Biochemist: The target is a rubrerythrin diiron-binding domain-containing protein from a Gemmatimonadota bacterium.

Target sequence: MPFVTIREILHKVEGFHEEFGTRLQAAEKTATNSEAKMVLGFLGNHQRELAGLLATMDKESPETISTLNEWVQFDTEVEDPREFLRGFSVESDWSSREVVEAANKLDVCLFCLYKGLAKGSSTPKAQRLFARLARMEMDHQKARQTNQGYY

Starting minibinder: MKKKKKKKKKKEKKKLALIELKQQLKSFFVRAIKYVIFELLDPDNPDNEKAYRKAKKRYKKAIKKVEKLRAEIEELEKEIKQ

In silico complex, binder last:
Amino acid sequence: MPFVTIREILHKVEGFHEEFGTRLQAAEKTATNSEAKMVLGFLGNHQRELAGLLATMDKESPETISTLNEWVQFDTEVEDPREFLRGFSVESDWSSREVVEAANKLDVCLFCLYKGLAKGSSTPKAQRLFARLARMEMDHQKARQTNQGYY
Amino acid sequence: MKKKKKKKKKKEKKKLALIELKQQLKSFFVRAIKYVIFELLDPDNPDNEKAYRKAKKRYKKAIKKVEKLRAEIEELEKEIKQ
Repeated sequence: MPFVTIREILHKVEGFHEEFGTRLQAAEKTATNSEAKMVLGFLGNHQRELAGLLATMDKESPETISTLNEWVQFDTEVEDPREFLRGFSVESDWSSREVVEAANKLDVCLFCLYKGLAKGSSTPKAQRLFARLARMEMDHQKARQTNQGYY
Repeated sequence: MKKKKKKKKKKEKKKLALIELKQQLKSFFVRAIKYVIFELLDPDNPDNEKAYRKAKKRYKKAIKKVEKLRAEIEELEKEIKQ
């Protein structure tokens, strides 16, 4: 039933990355564990870079802008990923492990959002976009888990 | 002994290199996301798929370099504690 543009979905994802980054940077300022502080800064910067990338999509060619404005039917209401942040908080005395574990839960939510969008979208273009985004998120989550002991 | 102090300096040098490598890993990831989005939104430009494949390949190579450097640091920590 719901029709949503690709632009609207990516704008919601941009908002998620911007707010997530802002919360991580705020938590960095109050963190008392030096390793946790470094991880918060790194993760916050990463989220801000992703938000910045998504913010540039309106500066693309007229053909790209037309594609962003195409309406796609989805089988369910498209969830706003900013809602994932409702329960997210970081205590000032957390270790780097606790920070990474909390942040990874939000990354799993984003992965699940992309996977659901890929399965539920009405067009091959939207299916391909969100399937590739889901794969990249999964690969990056695995890479962070494998290497988080070096923050 | 002076040998243990030299190992601690070598470990610290590798920890700094690891920070730089993690920044490269992050950069390659963001670039891969860029080309996933732009390849689909600009299908008449075949260079976007090629750029995506290159970015993903560099991203995967960076992961392996991080794993290797991490293992080297862990070995140095064990040797320092002996």

Structural biologist: All structures and binding outcomes here are computed predictions, not measurements.

Biochemist: Trial 1 is Y52→E in binder helix 2, where the tyrosine grazes target R132. Should it keep, gain or lose binding?

Structural biologist: It is predicted to keep it. The glutamate forms a salt bridge with R132, but binder K56 now sits near that same positive charge, perhaps offsetting the benefit. The starting design remains the running best.

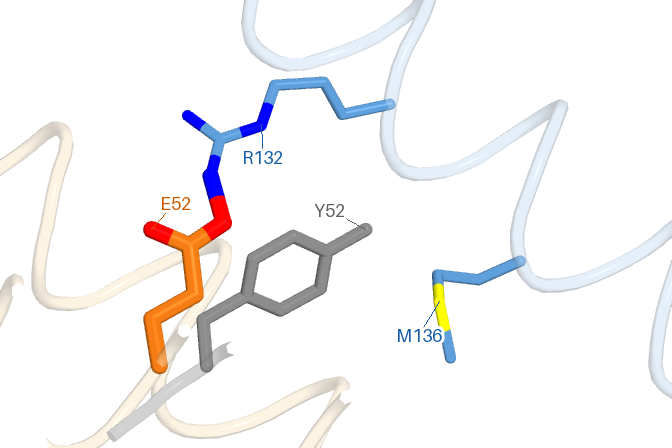
Y52→E beside target R132 and M136, with the old side chain gray, the new one orange and target residues blue. Throughout, dashed lines are the polar contacts of just the one model drawn; some don't hold up in repeat predictions, and the text doesn't count them.

Biochemist: Trial 2 combines I33→E and E49→N. In helix 1, I33 touches target L53, L133 and M136; in helix 2, E49 pairs with target R128 and R132. Does this improve or worsen binding?

Structural biologist: It greatly worsens predicted binding, leaving no reliable pose. Burying a charge among hydrophobic residues and removing salt bridges could both contribute.

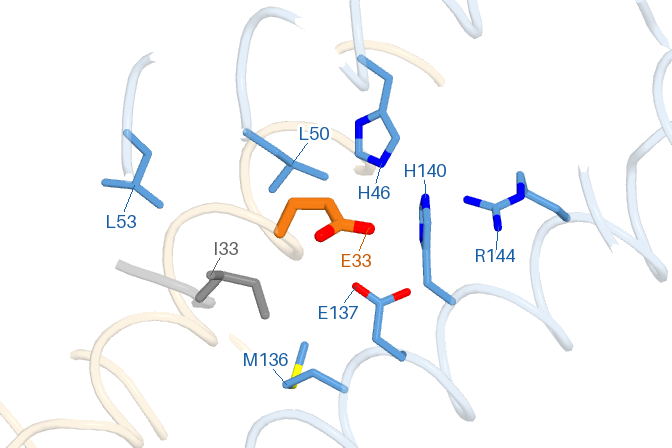
I33→E laid onto the earlier design's pose, near target L50, L53 and M136.

Biochemist: Trial 3 is Y59→H in helix 2. The tyrosine lies against target H140, hydrogen bonding to it and its backbone. Is the mutation enhancing, neutral or detrimental?

Structural biologist: Enhancing, by prediction, and it becomes the running best. Histidine keeps a hydrogen bond to H140 and also touches target M136 and D139. The smaller ring may let the helices settle closer, since binder L25 now reaches H140 too.

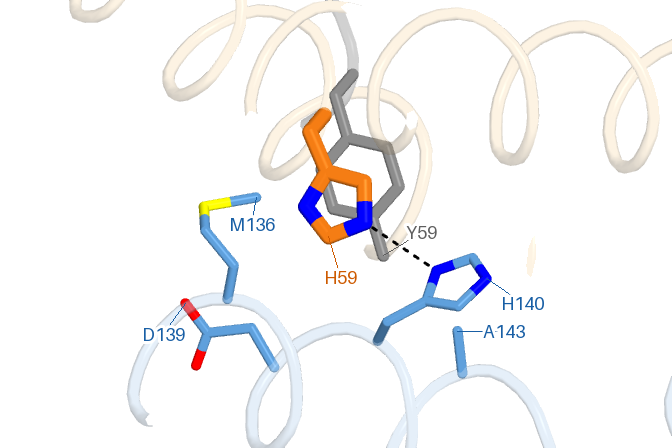
Y59→H beside target M136, D139 and H140.

Biochemist: Trial 4 makes K15→L and K26→A in helix 1. K15 brushes target Y151, while K26 touches target F42 and H46 and pairs with target E49. Is this stronger than the running best?

Structural biologist: Yes, it is predicted to be stronger, and both mutations carry forward. L15 makes no lasting contact here, and A26 still meets F42 and H46 without the salt bridge. Alanine may fit more easily under those rings, but neither mutation is tested alone.

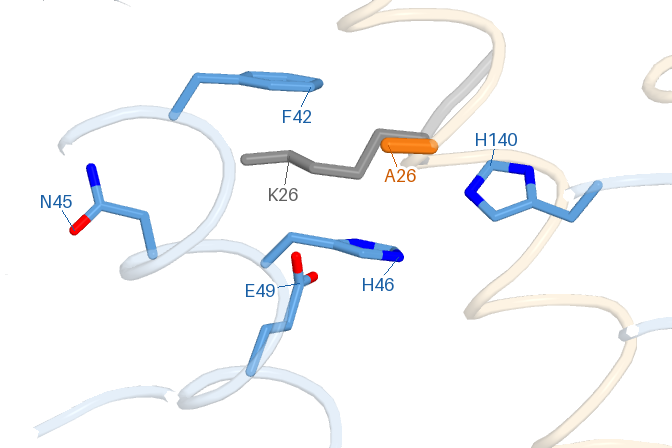
K26→A near target F42, H46 and E49.

Biochemist: Trial 5 is F29→K in helix 1, where the ring nestles among target H46, L50, M136, E137 and H140. Better binder, worse or equivalent?

Structural biologist: A far worse binder in the prediction, with no dependable placement. Lysine probably cannot fill the pocket as a flat ring does, and its charge is costly to bury.

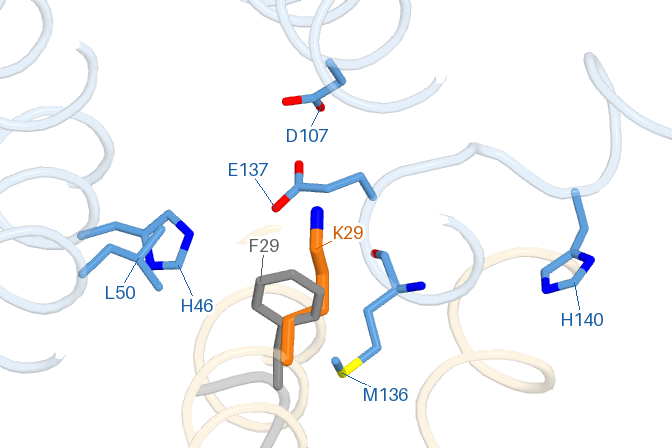
F29→K amid target H46, L50, M136, E137 and H140.

Biochemist: Trial 6 pairs E39→F in helix 1 with I63→K in helix 2. E39 forms salt bridges with target R128 and R132, and I63 touches target D139 and A143. Keep, gain or lose?

Structural biologist: It is expected to lose a great deal of binding. F39 finds no stable partner, K63 retains only A143, and binder E49 loses its bridge to R128. Weaker charge pairing is a plausible cause, though the lysine may share the blame.

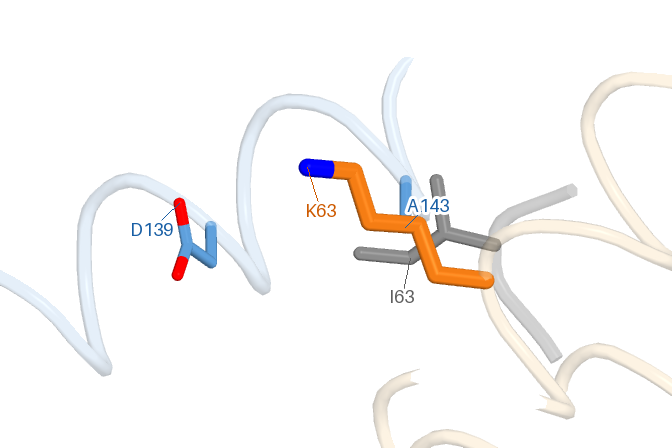
I63→K beside target D139 and A143.

Biochemist: Trial 7 is R70→T in helix 2. The arginine hydrogen bonds to target T146 and the backbone there and at A143. Does binding improve or worsen?

Structural biologist: Neither; the prediction looks neutral, so R70 stays. Threonine hydrogen bonds to target N147 instead, apparently trading one polar contact for another.

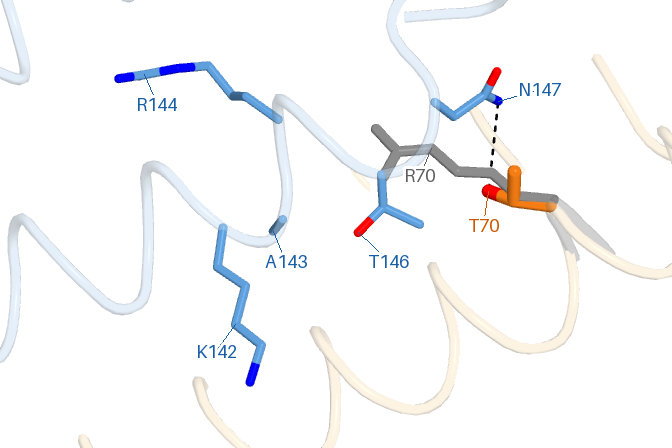
R70→T near target A143, T146 and N147.

Biochemist: Trial 8 makes V36→Y and R70→W. In helix 1, V36 rests against target R132 and L133, while R70 has those bonds to A143 and T146. How would you classify it?

Structural biologist: Strongly detrimental to predicted affinity, and no convincing complex emerges. Tyrosine may crowd the valine's space. Position 70 accepts threonine, but that doesn't clear the much bulkier tryptophan.

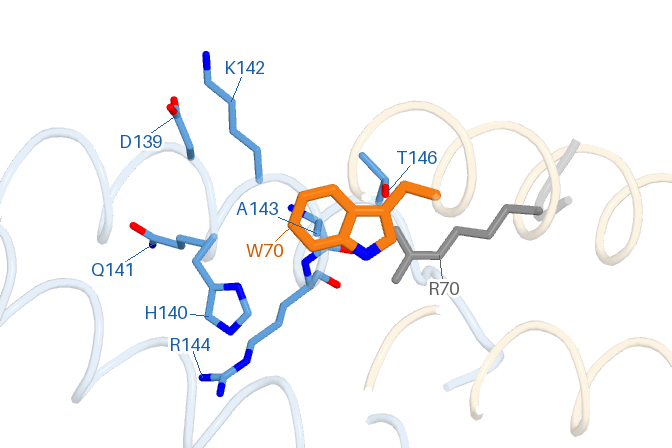
R70→W laid onto the earlier design's pose, near target A143 and T146.

Biochemist: Trial 9 is K22→F with F29→E, both in helix 1. K22 touches target Y151 and hydrogen bonds to its backbone; F29 occupies the pocket between target H46 and M136. Is it stronger?

Structural biologist: No, it is predicted to be far weaker, with its placement uncertain. Both charges tried at position 29 accompany large losses, suggesting that the pocket needs a hydrophobic occupant. The effect of F22 can't be separated.

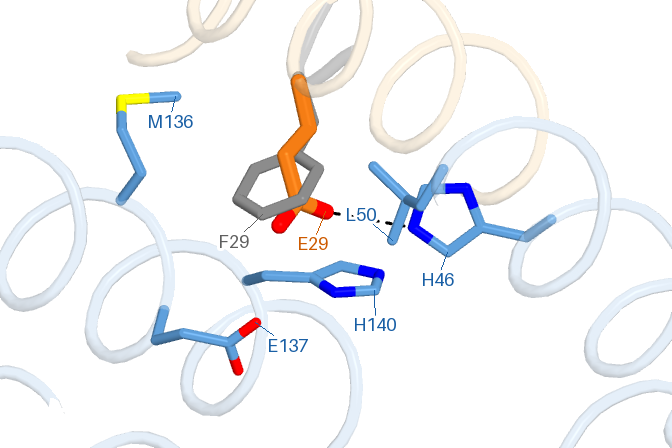
F29→E amid target H46, L50, M136, E137 and H140.

Biochemist: Trial 10 brings K11→G and L40→N to helix 1. K11 has no regular partner, while L40 contacts target I6, T67, K125 and L129. Better, worse or equivalent?

Structural biologist: Much worse, as modelled, without a trustworthy pose. Asparagine probably suits that largely nonpolar patch poorly, and glycine may also loosen the helix.

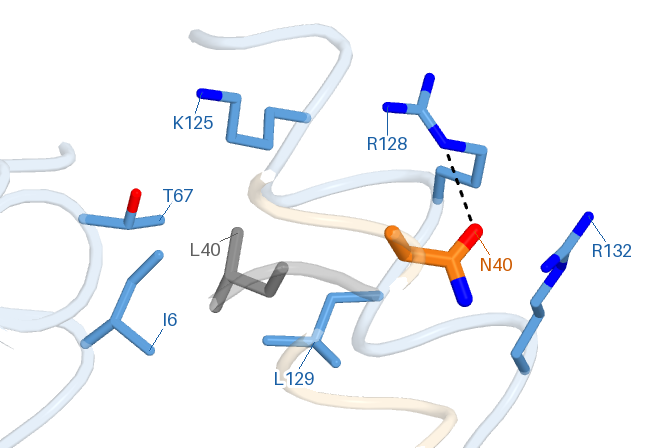
L40→N near target I6, T67, K125 and L129.

Biochemist: Trial 11 is L40→F with Y52→F. L40 sits in that same patch, and Y52 leans on target R132. Should it keep, gain or lose binding?

Structural biologist: It is predicted to gain, and becomes the running best with both mutations. F40 keeps the leucine's partners, F52 adds target M136, and binder I33 now reaches target L50. Fuller hydrophobic packing is the likely reason, though the credit can't be divided.

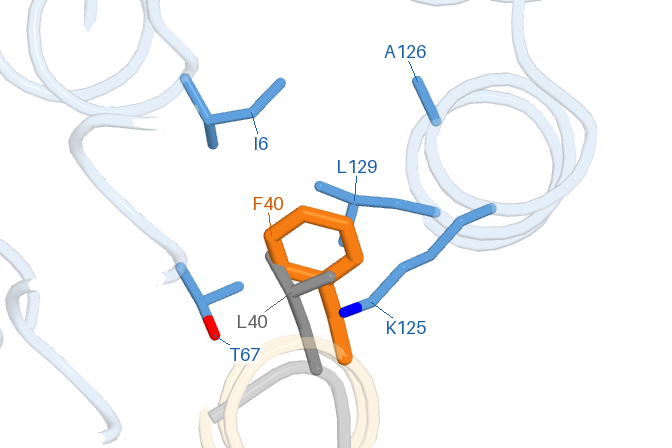
L40→F near target I6, T67, K125 and L129.

Biochemist: Trial 12 is K34→R in helix 1, where lysine lies along target L53. Does it improve or worsen binding?

Structural biologist: Neither, by prediction, so K34 stays. Arginine also touches L53, presumably through a similar hydrocarbon stem.

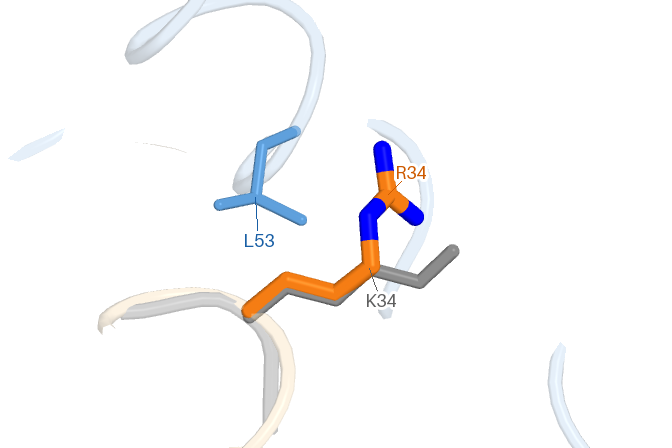
K34→R beside target L53.

Biochemist: Trial 13 is K22→R, replacing the lysine that touches and hydrogen bonds to target Y151. Enhancing, neutral or detrimental?

Structural biologist: Neutral in the prediction, and K22 is retained. Arginine still touches Y151 but bonds to the backbone of target A143, which looks like an even exchange.

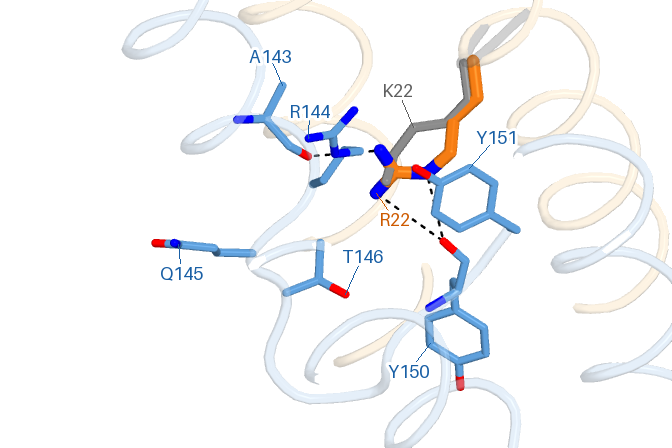
K22→R near target A143 and Y151.

Biochemist: Trial 14 makes E67→R and A71→L in helix 2. Neither original residue consistently touches the target. Is this stronger than the running best?

Structural biologist: No, predicted binding is equivalent, and neither is kept. R67 only skims target K142 and L71 finds no partner, so both seem peripheral.

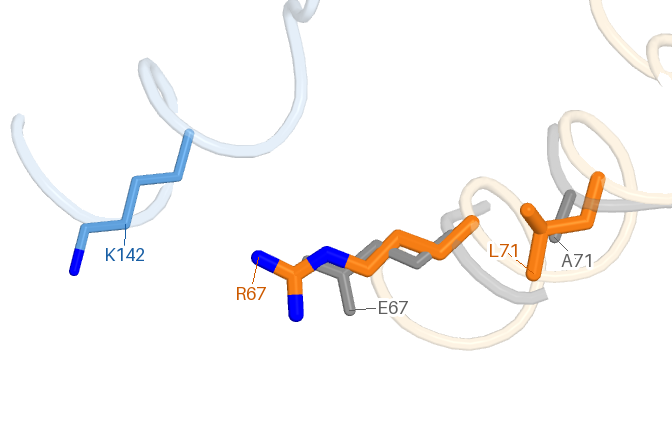
E67→R and A71→L with target K142.

Biochemist: Trial 15 is L41→T in helix 1. The leucine meets target T64, T67 and L68. How do you rate it?

Structural biologist: Equivalent, as computed, so L41 stays. Threonine holds only L68, but binder F40 gains a contact with L68 and a backbone hydrogen bond to T67, which may compensate.

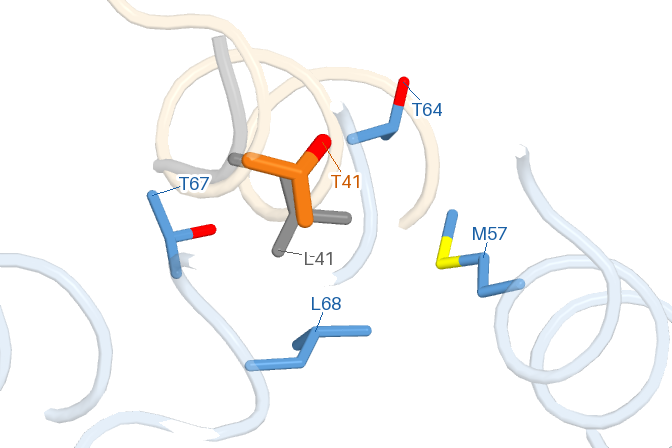
L41→T near target T64, T67 and L68.

Biochemist: Trial 16 combines I19→L and V30→L in helix 1. I19 touches target M38, and V30 touches target E49 and L50. Keep, gain or lose?

Structural biologist: It is expected to keep binding, and the running best stands. L19 drifts to the margin of M38 and L30 retains only E49, suggesting some tolerance in these contacts.

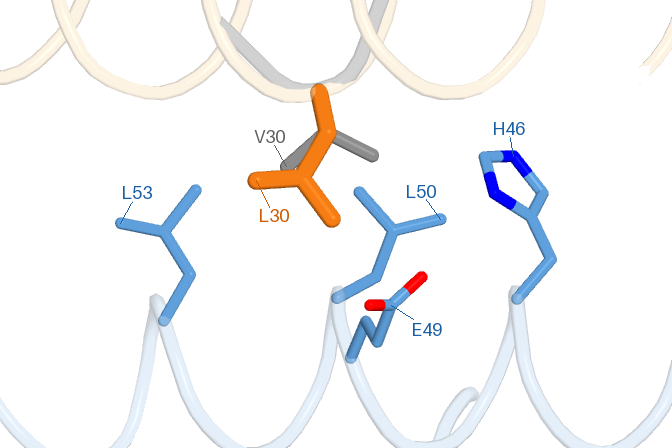
V30→L near target E49 and L50.

Biochemist: Trial 17 pairs I33→A with R53→E. I33 is surrounded by target L50, L53, L133 and M136, while R53 in helix 2 sits near the like charge of target R132. Does binding improve or worsen?

Structural biologist: Predicted binding worsens sharply. A33 reaches only M136, E53 has no steady partner, and the binder shifts, with its F29 leaving target H46. An underfilled hydrophobic site probably outweighs any relief of repulsion, although the mutations aren't tested separately.

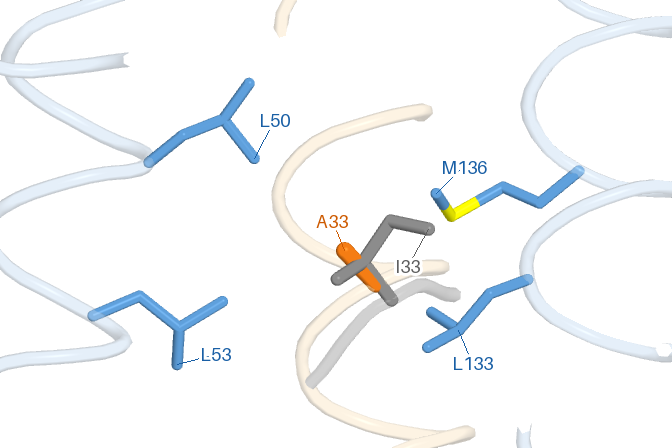
I33→A amid target L50, L53, L133 and M136.

Biochemist: Which design is best overall?

Structural biologist: The one from trial 11, carrying K15→L, K26→A, L40→F, Y52→F and Y59→H. Its modelled interface is confident, and it is predicted to bind far better than the start.

Final sequence: MKKKKKKKKKKEKKLLALIELKQQLASFFVRAIKYVIFEFLDPDNPDNEKAFRKAKKRHKKAIKKVEKLRAEIEELEKEIKQ

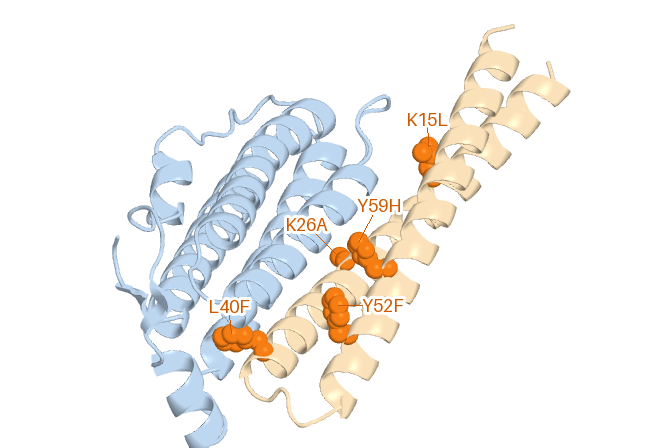
The whole final complex, with the target pale blue, the binder pale orange and side chains that differ from the start as orange spheres.

Biochemist: What does this target want from a binder?

Structural biologist: The predictions favor a hydrophobic stripe along binder helix 1: phenylalanine at 29 between target H46, L50, M136 and H140, isoleucine at 33 against target L53 and L133, compact valine at 36, and leucine or phenylalanine at 40 by target I6 and L129. Alanine suffices at 26.

Beside that stripe, they favor histidine over tyrosine at 59 against target H140, accommodate phenylalanine at 52 by target M136, and support keeping binder E39 and E49 opposite target R128 and R132. Binder positions 22, 34, 41 and 70 accept some substitutions without predicted gain.

The clearest thing to avoid is charge at 29. On the less certain evidence of paired mutations, the predictions also discourage a charged or small residue at 33, a bulky one at 36, a polar one at 40, and removing the glutamates that face the target's arginines.